Q: The target is a PilZ domain-containing protein from Nitrospirota, possibly just one domain of it.

Target sequence: MNLVPKRECSLVTSSEKRAFKRINANIDARFFYGNIFYSGTVLNISEKGMFINTKRFLPSDSMFVIIIREGNALLKVIAKVRRYSVDSGSFYGMGVELLSPSADYVKFINRLKIGV

Starting binder: EEDDFAGFSREELLELMIAIIDFLLDLIQEVEEDEEDEFLHEVLFRMMRDAIKQFKKVAPDNPEAREEFREIIRRFNAKGNGEFAKLFEEFDN

Structure prediction before any mutation:
């Protein structure tokens, strides 16, 4: 969990330490934190993490629920905020780690890998 | 703050709230069976209290949604743990 680009250059292993390849995405998501629902767009996703473009940032290390609609089903996963991304001085989104994602979530990721 | 949940329809909010409550109940039960992660249990329990509180605000006069909520609670209590029944009664009326 490290946003230090210099370490990525020096160690080469920082991006490779993500055990799982991120898939580019454009998936609408809802997330629940502090008794309020928020909206965001998942811009990349893997078995262990996501990056969510959103106008609302949550506190670092906070835990929350993400909901993604797939067909008639709602995929739900617990996530923890790990990093932020800022674009031109404005909040752009947050990187989150997924906690114990379900088999249904993993199947969803595999479907994205195969044929979107 | 009261921006009507950022453009969510009332029907979508009810669907999401029910899904969250059902999901959190399942997770809390799994964590209680493990008994090794009191911090996660506390976080999940607080999320559940927040979800029930918000559910009551979104569906104050919707008996179908309230019955759906009660069915979820019945399934959870049928698994032999009535601790959450007290929590839900505090918010039911």
């Amino acid at each position: 969990m490290n946003l230090v680009p210099k370490r990525e250059c020096s160690l080469v292993t920082s991006s490779e330490k993500r055990a799982f390849k991120r898939i580019n995405a454009n998936i609408d998501a809802r997330f629940f934190y502090g008794n309020i629902f928020y909206s965001g767009t998942v811009l990349n996703i893997s078995e262990k993490g996501m990056f969510i473009n959103t106008k609302r940032f949550l506190p670092s290390d906070s835990m929350f629920v993400i909901i993604i609609r797939e067909g008639n089903a709602l995929l739900k996963v617990i996530a923890k905020v790990r990093r932020y991304s800022v674009d031109s001085g404005s909040f752009y989104g947050m990187g989150v780690e997924l906690l114990s994602p379900s088999a249904d979530y993993v199947k969803f990721i595999n479907r994205l890998k195969i044929g979107v | 703050e009261e921006d009507d949940f950022a453009g969510f329809s009332r029907e979508e909010l009810l669907e999401l709230m029910i899904a969250i409550i059902d999901f959190l109940l399942d997770l809390i039960q799994e964590v209680e069976e493990d008994e090794e992660d009191e911090f996660l249990h506390e976080v999940l329990f607080r999320m559940m209290r927040d979800a029930i509180k918000q559910f009551k605000k979104v569906a104050p006069d919707n008996p179908e949604a309230r019955e759906e909520f009660r069915e979820i609670i019945r399934r959870f209590n049928a698994k032999g743990n009535g601790e959450f029944a007290k929590l839900f009664e505090e918010f039911d009326n």

A: None of these binders has been made or tested; all structures and binding effects are predictions.

Q: Is the binder's Phe23→Met variant expected to keep, gain or lose binding to the target?

A: It is likely to lose binding. From the first helix, Phe23 lies against target Val65, Lys76, Val77 and Ile78. Methionine loses Val77, and although binder Gln54 now meets target Phe32, a broad ring seems to cover this patch better than a flexible chain.

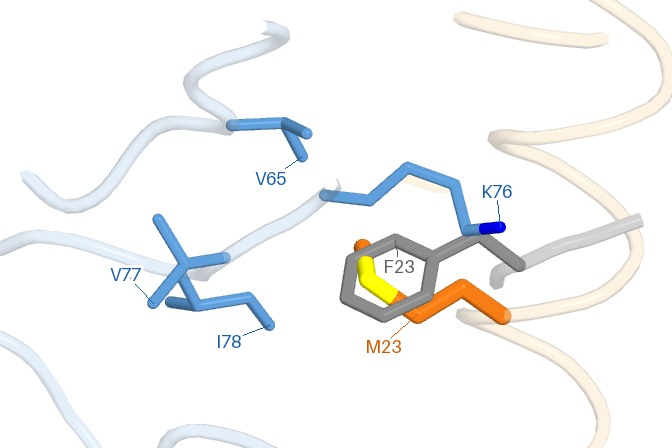
Phe23→Met beside target Val65, Lys76, Val77 and Ile78, with the old side chain gray, the new one orange and target residues blue. The close-ups each come from a single predicted structure, whose polar contacts are dashed; the text follows the consensus of the predictions, so the two can differ.

Q: If Phe23→Asp were the only difference from the reference, still the starting binder, would binding remain the same?

A: No, it is predicted to decrease. Aspartate forms a salt bridge with target Lys76 but gives up the nonpolar contacts around it. The binder repositions: its N-terminal loop gains contacts with target Phe37 and Arg69, while its Glu15 leaves target Arg69 and Leu74 and its Ile20 leaves target Phe32. A charge pair apparently cannot replace the ring.

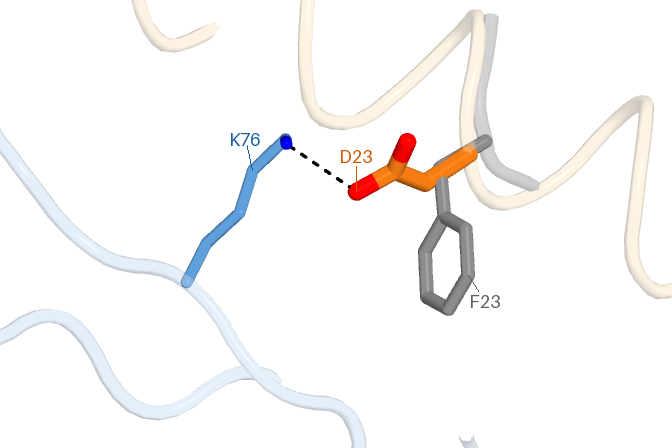
Phe23→Asp near target Lys76, with the old binder laid onto the new pose.

Q: Tighter or looser binding after Leu27→Asn?

A: Neither, really, in the prediction. Further along the first helix, Leu27 rests on target Ile78, which asparagine only grazes. Binder Phe39 picks up target Met63, and binder Met47 trades Met63 for Val65. The leucine's contact appears dispensable.

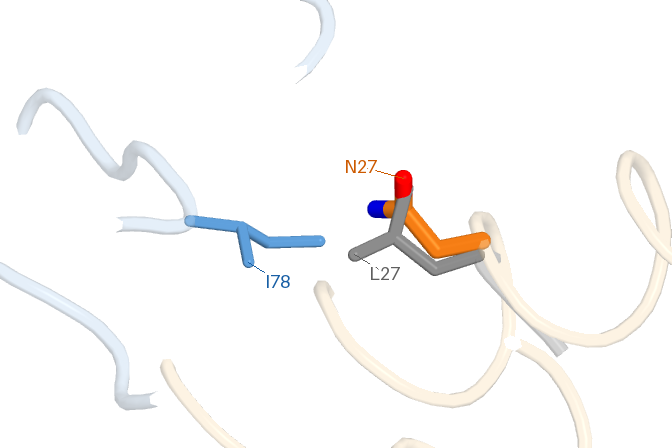
Leu27→Asn beside target Ile78.

Q: How should the Ala51→Phe variant be ranked against the reference?

A: Below it in predicted binding. Ala51, in the second helix, touches target Phe32, and the new ring reaches Phe37 too. Binder Phe8 gains target Tyr38, but binder Met17 loses Phe32, suggesting that the added bulk crowds an already occupied spot.

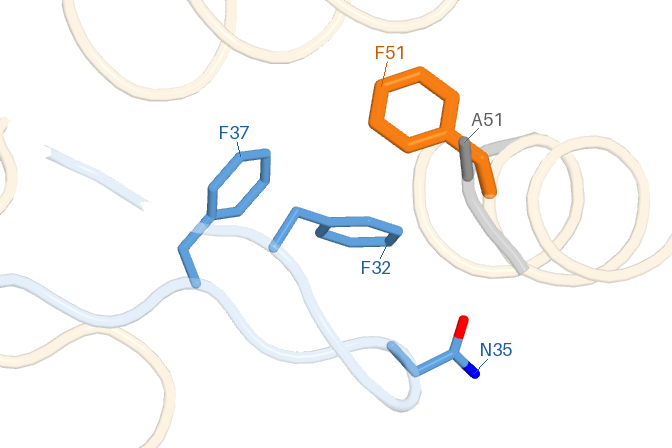
Ala51→Phe with target Phe32, Asn35 and Phe37.

Q: Consider Phe8→Asn. Does it raise, lower or preserve binding?

A: It is expected to preserve it. This loop phenylalanine leans on target Arg30 and Phe37. Asparagine instead hydrogen-bonds to Arg30, and binder Leu16 gains target Leu74, which may offset the missing ring.

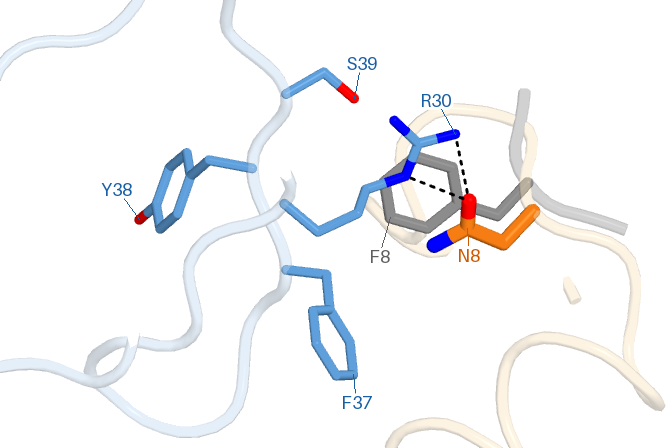
Phe8→Asn with target Arg30, Phe37, Tyr38 and Ser39.

Q: Should the Glu12→Asn variant keep, gain or lose binding?

A: It is likely to lose binding. Glu12, in the first helix, makes a salt bridge with target Arg30. Shorter and uncharged, asparagine finds no lasting partner on the target.

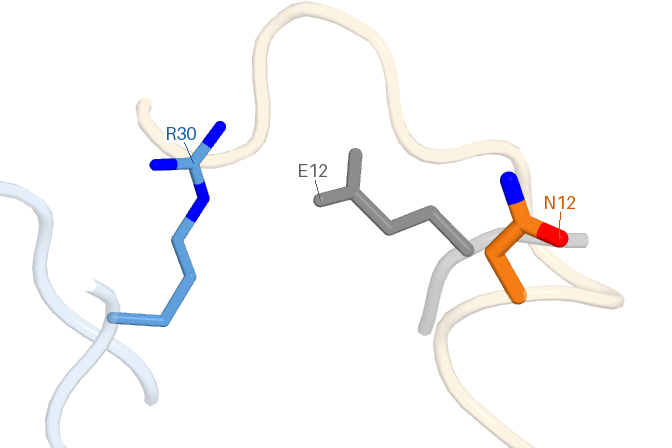
Glu12→Asn near target Arg30.

Q: With Ala19→Met as the only difference, would binding remain the same?

A: No, it is predicted to fall sharply. Ala19, also in the first helix, just brushes target Leu74 and Lys76. With methionine, the binder cannot be placed reliably, so its contacts are unknown. There may be too little room for a long side chain.

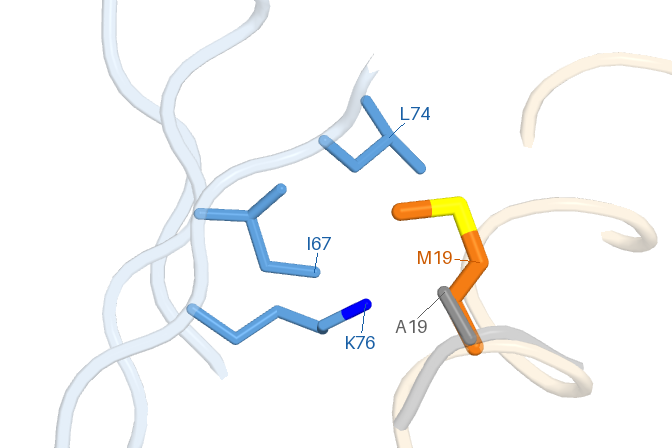
Ala19→Met near target Ile67, Leu74 and Lys76, with the variant laid onto the earlier design's pose.

Q: Tighter or looser after Ala6→Asn?

A: Tighter, as modelled. Ala6, in the N-terminal loop, has no consistent contact with the target. Asparagine nestles against target Ile36 and hydrogen-bonds to the backbone of Phe37, while binder Phe8 gains target Tyr38. The amide plausibly fastens the loop to this strand. This variant becomes the reference.

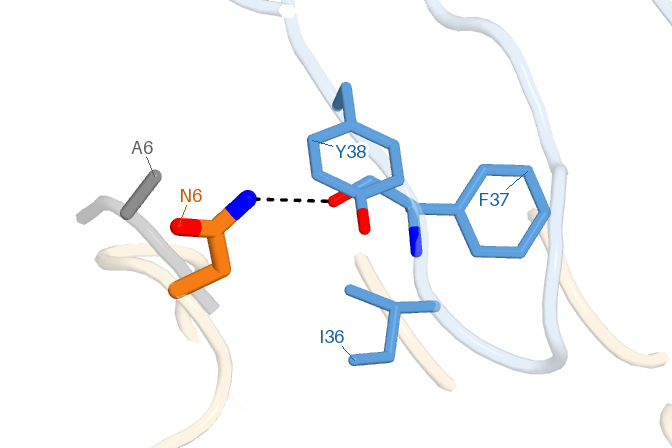
Ala6→Asn with target Ile36, Phe37 and Tyr38.

Q: How does Ala19→Trp rank against this reference?

A: Far below it in predicted binding. Tryptophan presses against target Val65 and Lys76, where alanine only skimmed Leu74 and Lys76. Binder Asn6 gains a backbone hydrogen bond to target Arg30, but Glu12 loses its salt bridge there, and binder Phe23 and Phe8 lose target Val65 and Tyr38, respectively. The large ring seems to make room at its neighbors' expense.

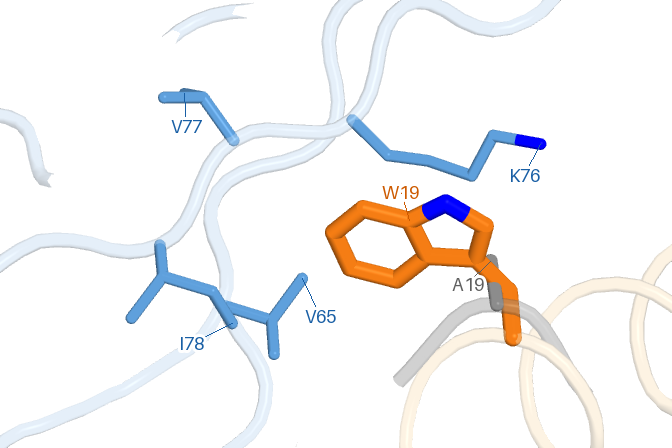
Ala19→Trp with target Val65, Lys76, Val77 and Ile78, the old binder laid onto the new pose.

Q: Consider Asp50→Val. Does it raise, lower or preserve binding?

A: It preserves predicted binding. Asp50, in the second helix, touches target Phe32 and Asn35; valine keeps only Asn35. Binder Phe23 and Met47 also lose target Ile78 and Phe64, respectively. The negative charge looks unnecessary, and the reference stays.

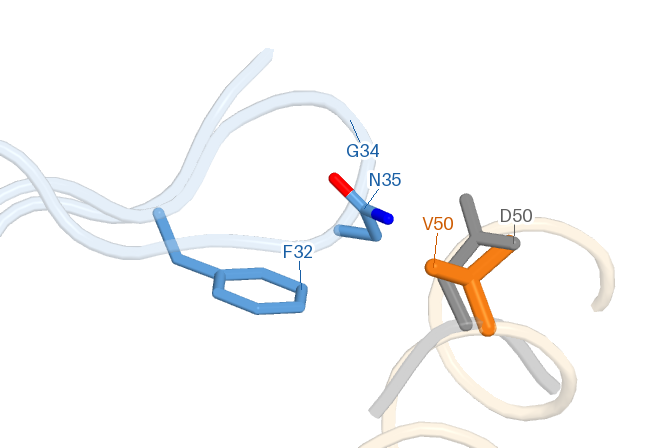
Asp50→Val with target Phe32, Gly34 and Asn35.

Q: Is Leu16→Ile expected to keep, gain or lose binding?

A: It is likely to lose binding. From the first helix, Leu16 spans target Arg30, Phe37 and Ile67. Isoleucine misses Arg30, and binder Ile20 loses target Val65, though binder Gln54 gains target Phe32. Branching closer to the backbone probably fits less well.

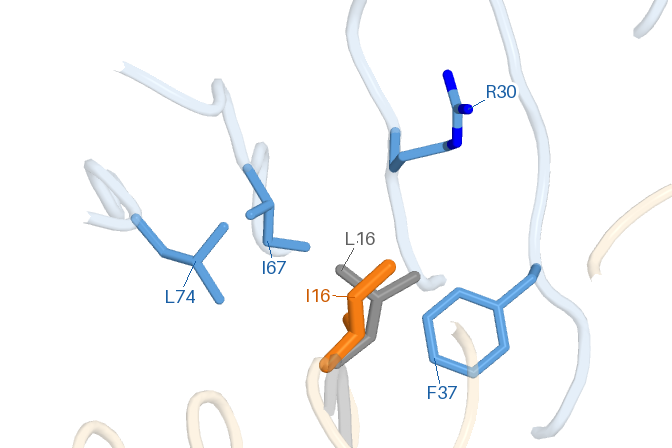
Leu16→Ile with target Arg30, Phe37, Ile67 and Leu74.

Q: If Ala19→Tyr were the only difference, would binding remain the same?

A: No, a steep drop is predicted. Tyrosine makes fuller contact with target Leu74 than alanine does, and no losses appear elsewhere, so the contacts do not explain the drop. Together with methionine and tryptophan, though, it suggests that this position needs to stay small.

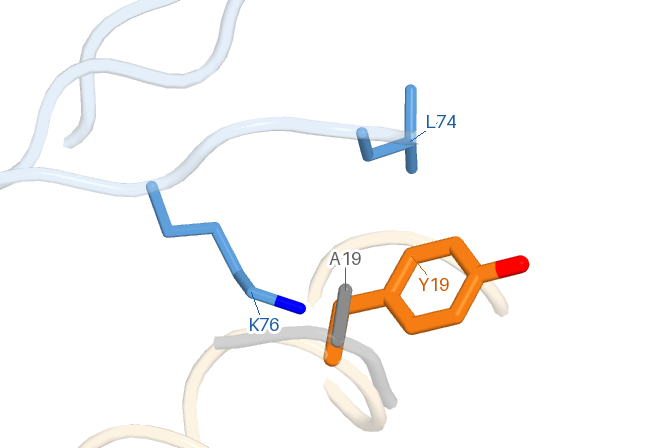
Ala19→Tyr beside target Leu74 and Lys76.

Q: Tighter or looser after Glu15→Asn?

A: Much looser, by prediction. Glu15, in the first helix, forms a salt bridge with target Arg69 and lies against Leu74. Asparagine holds neither, presumably lacking both the charge and the reach.

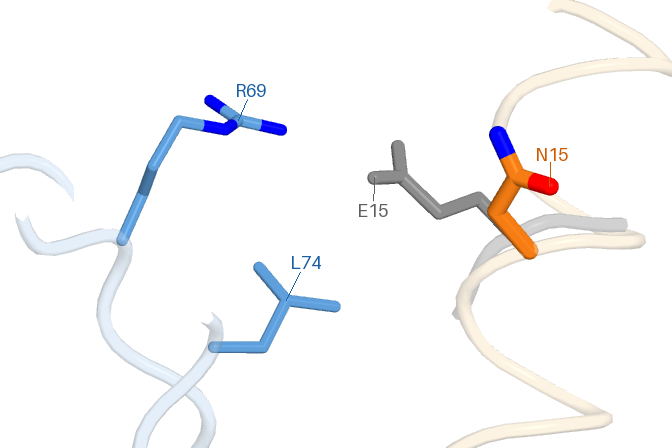
Glu15→Asn near target Arg69 and Leu74.

Q: Where does Asp50→Asn rank against the reference?

A: Far above it in predicted binding. Asparagine keeps aspartate's contacts with target Phe32 and Asn35, adds Gly34, and hydrogen-bonds to that glycine's backbone. Its amide can donate a hydrogen bond, which a charged aspartate cannot. Valine also removes the charge but brings no gain, so the new bond is the likelier cause. This variant, which retains Asn6, becomes the reference.

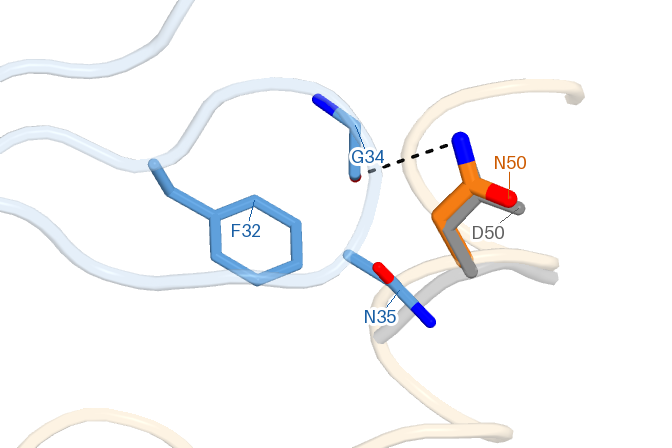
Asp50→Asn with target Phe32, Gly34 and Asn35.

Q: Consider Leu40→Phe. Does it raise, lower or preserve binding?

A: It lowers computed binding. Leu40, in the second helix, makes only glancing contact with target Met63, whereas phenylalanine settles against Met63 and Ile78. These added contacts leave the decline unexplained.

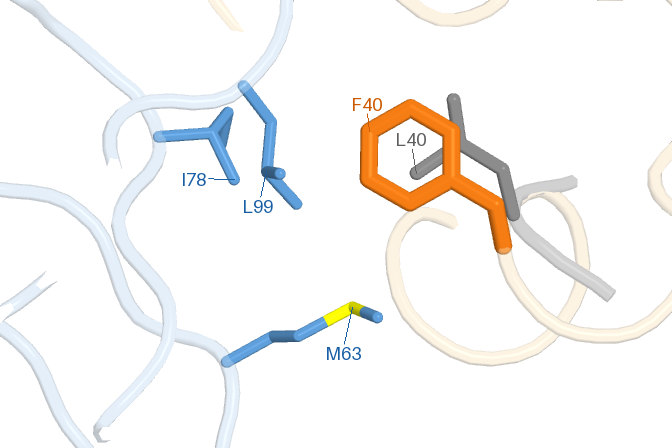
Leu40→Phe with target Met63, Ile78 and Leu99.

Q: Should Phe5→Lys keep, gain or lose binding?

A: It is likely to lose a great deal. Neither residue at this loop position steadily engages the target. However, binder Asn6 loses target Ile36, and binder Asn50 loses its hydrogen bond to target Gly34. Phe5 may act indirectly, by holding the binder's loop in shape.

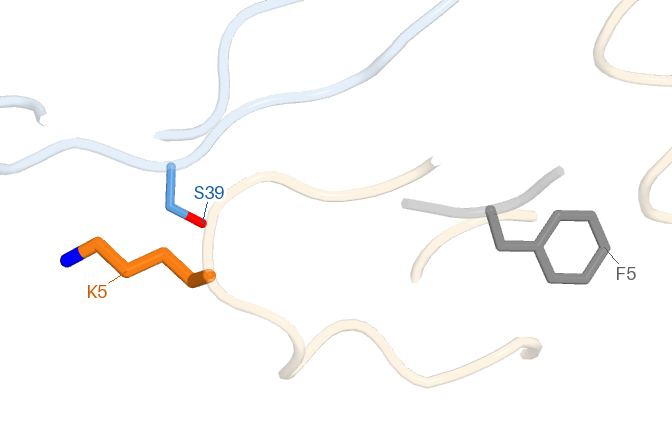
Phe5→Lys near target Ser39, with the old binder laid onto the new pose.

Q: With Ile20→Val as the only difference, would binding remain the same?

A: No, it is expected to decrease. Ile20, midway along the first helix, sits among target Phe32, Phe37, Val65 and Ile67. Valine, a carbon smaller, misses Val65, and binder Asn6 loses target Ile36. This hydrophobic patch seems to need the fuller side chain.

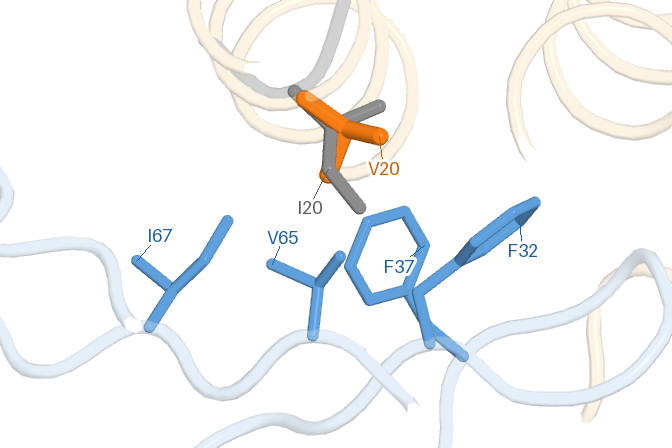
Ile20→Val with target Phe32, Phe37, Val65 and Ile67.

Q: Tighter or looser after Gln54→Asn?

A: Much looser, as modelled. Gln54, in the second helix, hardly meets target Asn35, while asparagine lies against it and hydrogen-bonds to its backbone. Binder Asn6 loses target Ile36, but that alone does not clearly account for so large a drop.

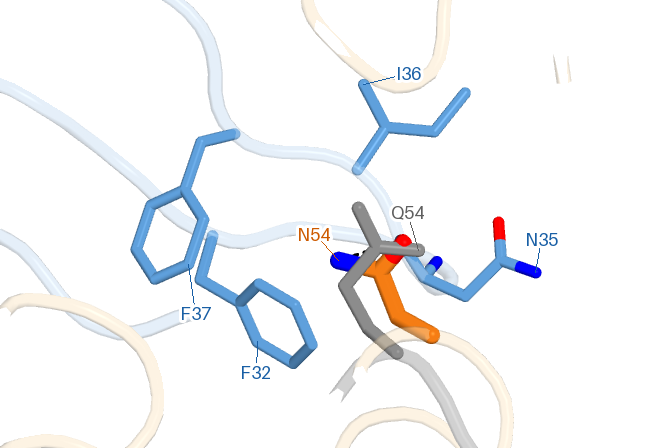
Gln54→Asn with target Phe32, Asn35, Ile36 and Phe37.

Q: How should Met17→Ala be ranked against the reference?

A: Below it in predicted binding. Met17, in the first helix, covers target Phe32 and Phe37; alanine only just reaches Phe37. Binder Gln54 gains contact with Phe37, and binder Asn6 loses target Ile36. Shortening the side chain probably leaves the target's rings less well covered.

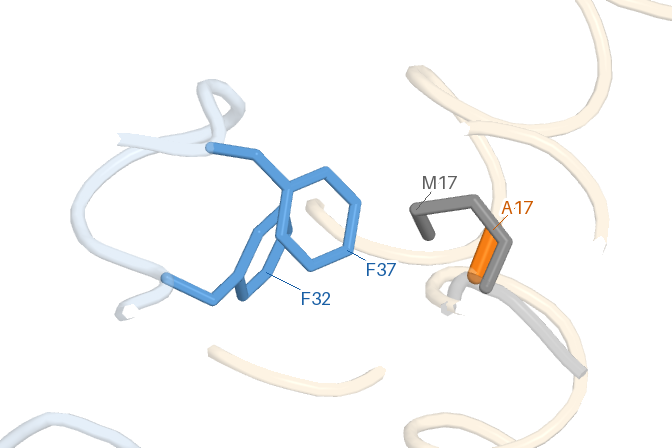
Met17→Ala beside target Phe32 and Phe37.

Q: Which design comes out best overall?

A: The one carrying Ala6→Asn and Asp50→Asn. It is predicted to bind far better than the starting binder, with a confidently modelled interface.

Final binder: EEDDFNGFSREELLELMIAIIDFLLDLIQEVEEDEEDEFLHEVLFRMMRNAIKQFKKVAPDNPEAREEFREIIRRFNAKGNGEFAKLFEEFDN

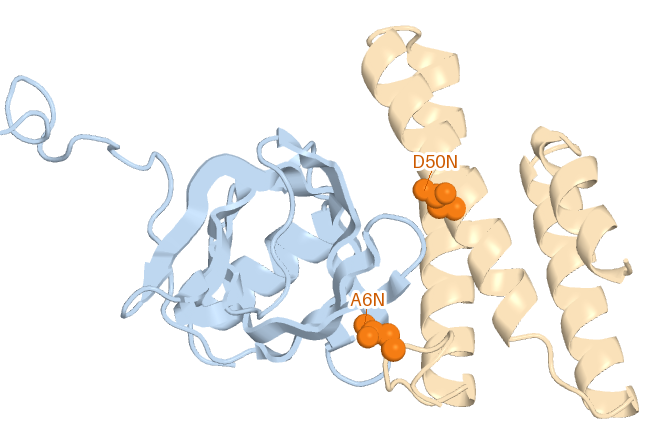
The whole final complex, with the target pale blue, the binder pale orange and the side chains that differ from the start as orange spheres.

Q: What does this target want from a binder?

A: The predictions favor a well-fitted hydrophobic first helix. Binder Leu16, Met17 and Ile20 together cover target Phe32, Phe37, Val65 and Ile67, and the ring of binder Phe23 extends the surface to target Lys76, Val77 and Ile78. Alongside these, the long acidic side chains of binder Glu12 and Glu15 pair with target Arg30 and Arg69. Asparagines at binder positions 6 and 50 supply hydrogen bonds to the target backbone at Phe37 and Gly34. Binder positions 8 and 27 tolerate asparagine with no predicted gain.

The predictions argue against bulk at binder Ala19 above all, and against phenylalanine at positions 40 and 51. They also disfavor trimming or reshaping the central hydrophobic side chains and swapping either glutamate for asparagine. They favor keeping binder Phe5 and Gln54 despite little direct contact with the target, and they show that an extra contact or hydrogen bond does not by itself mean tighter predicted binding.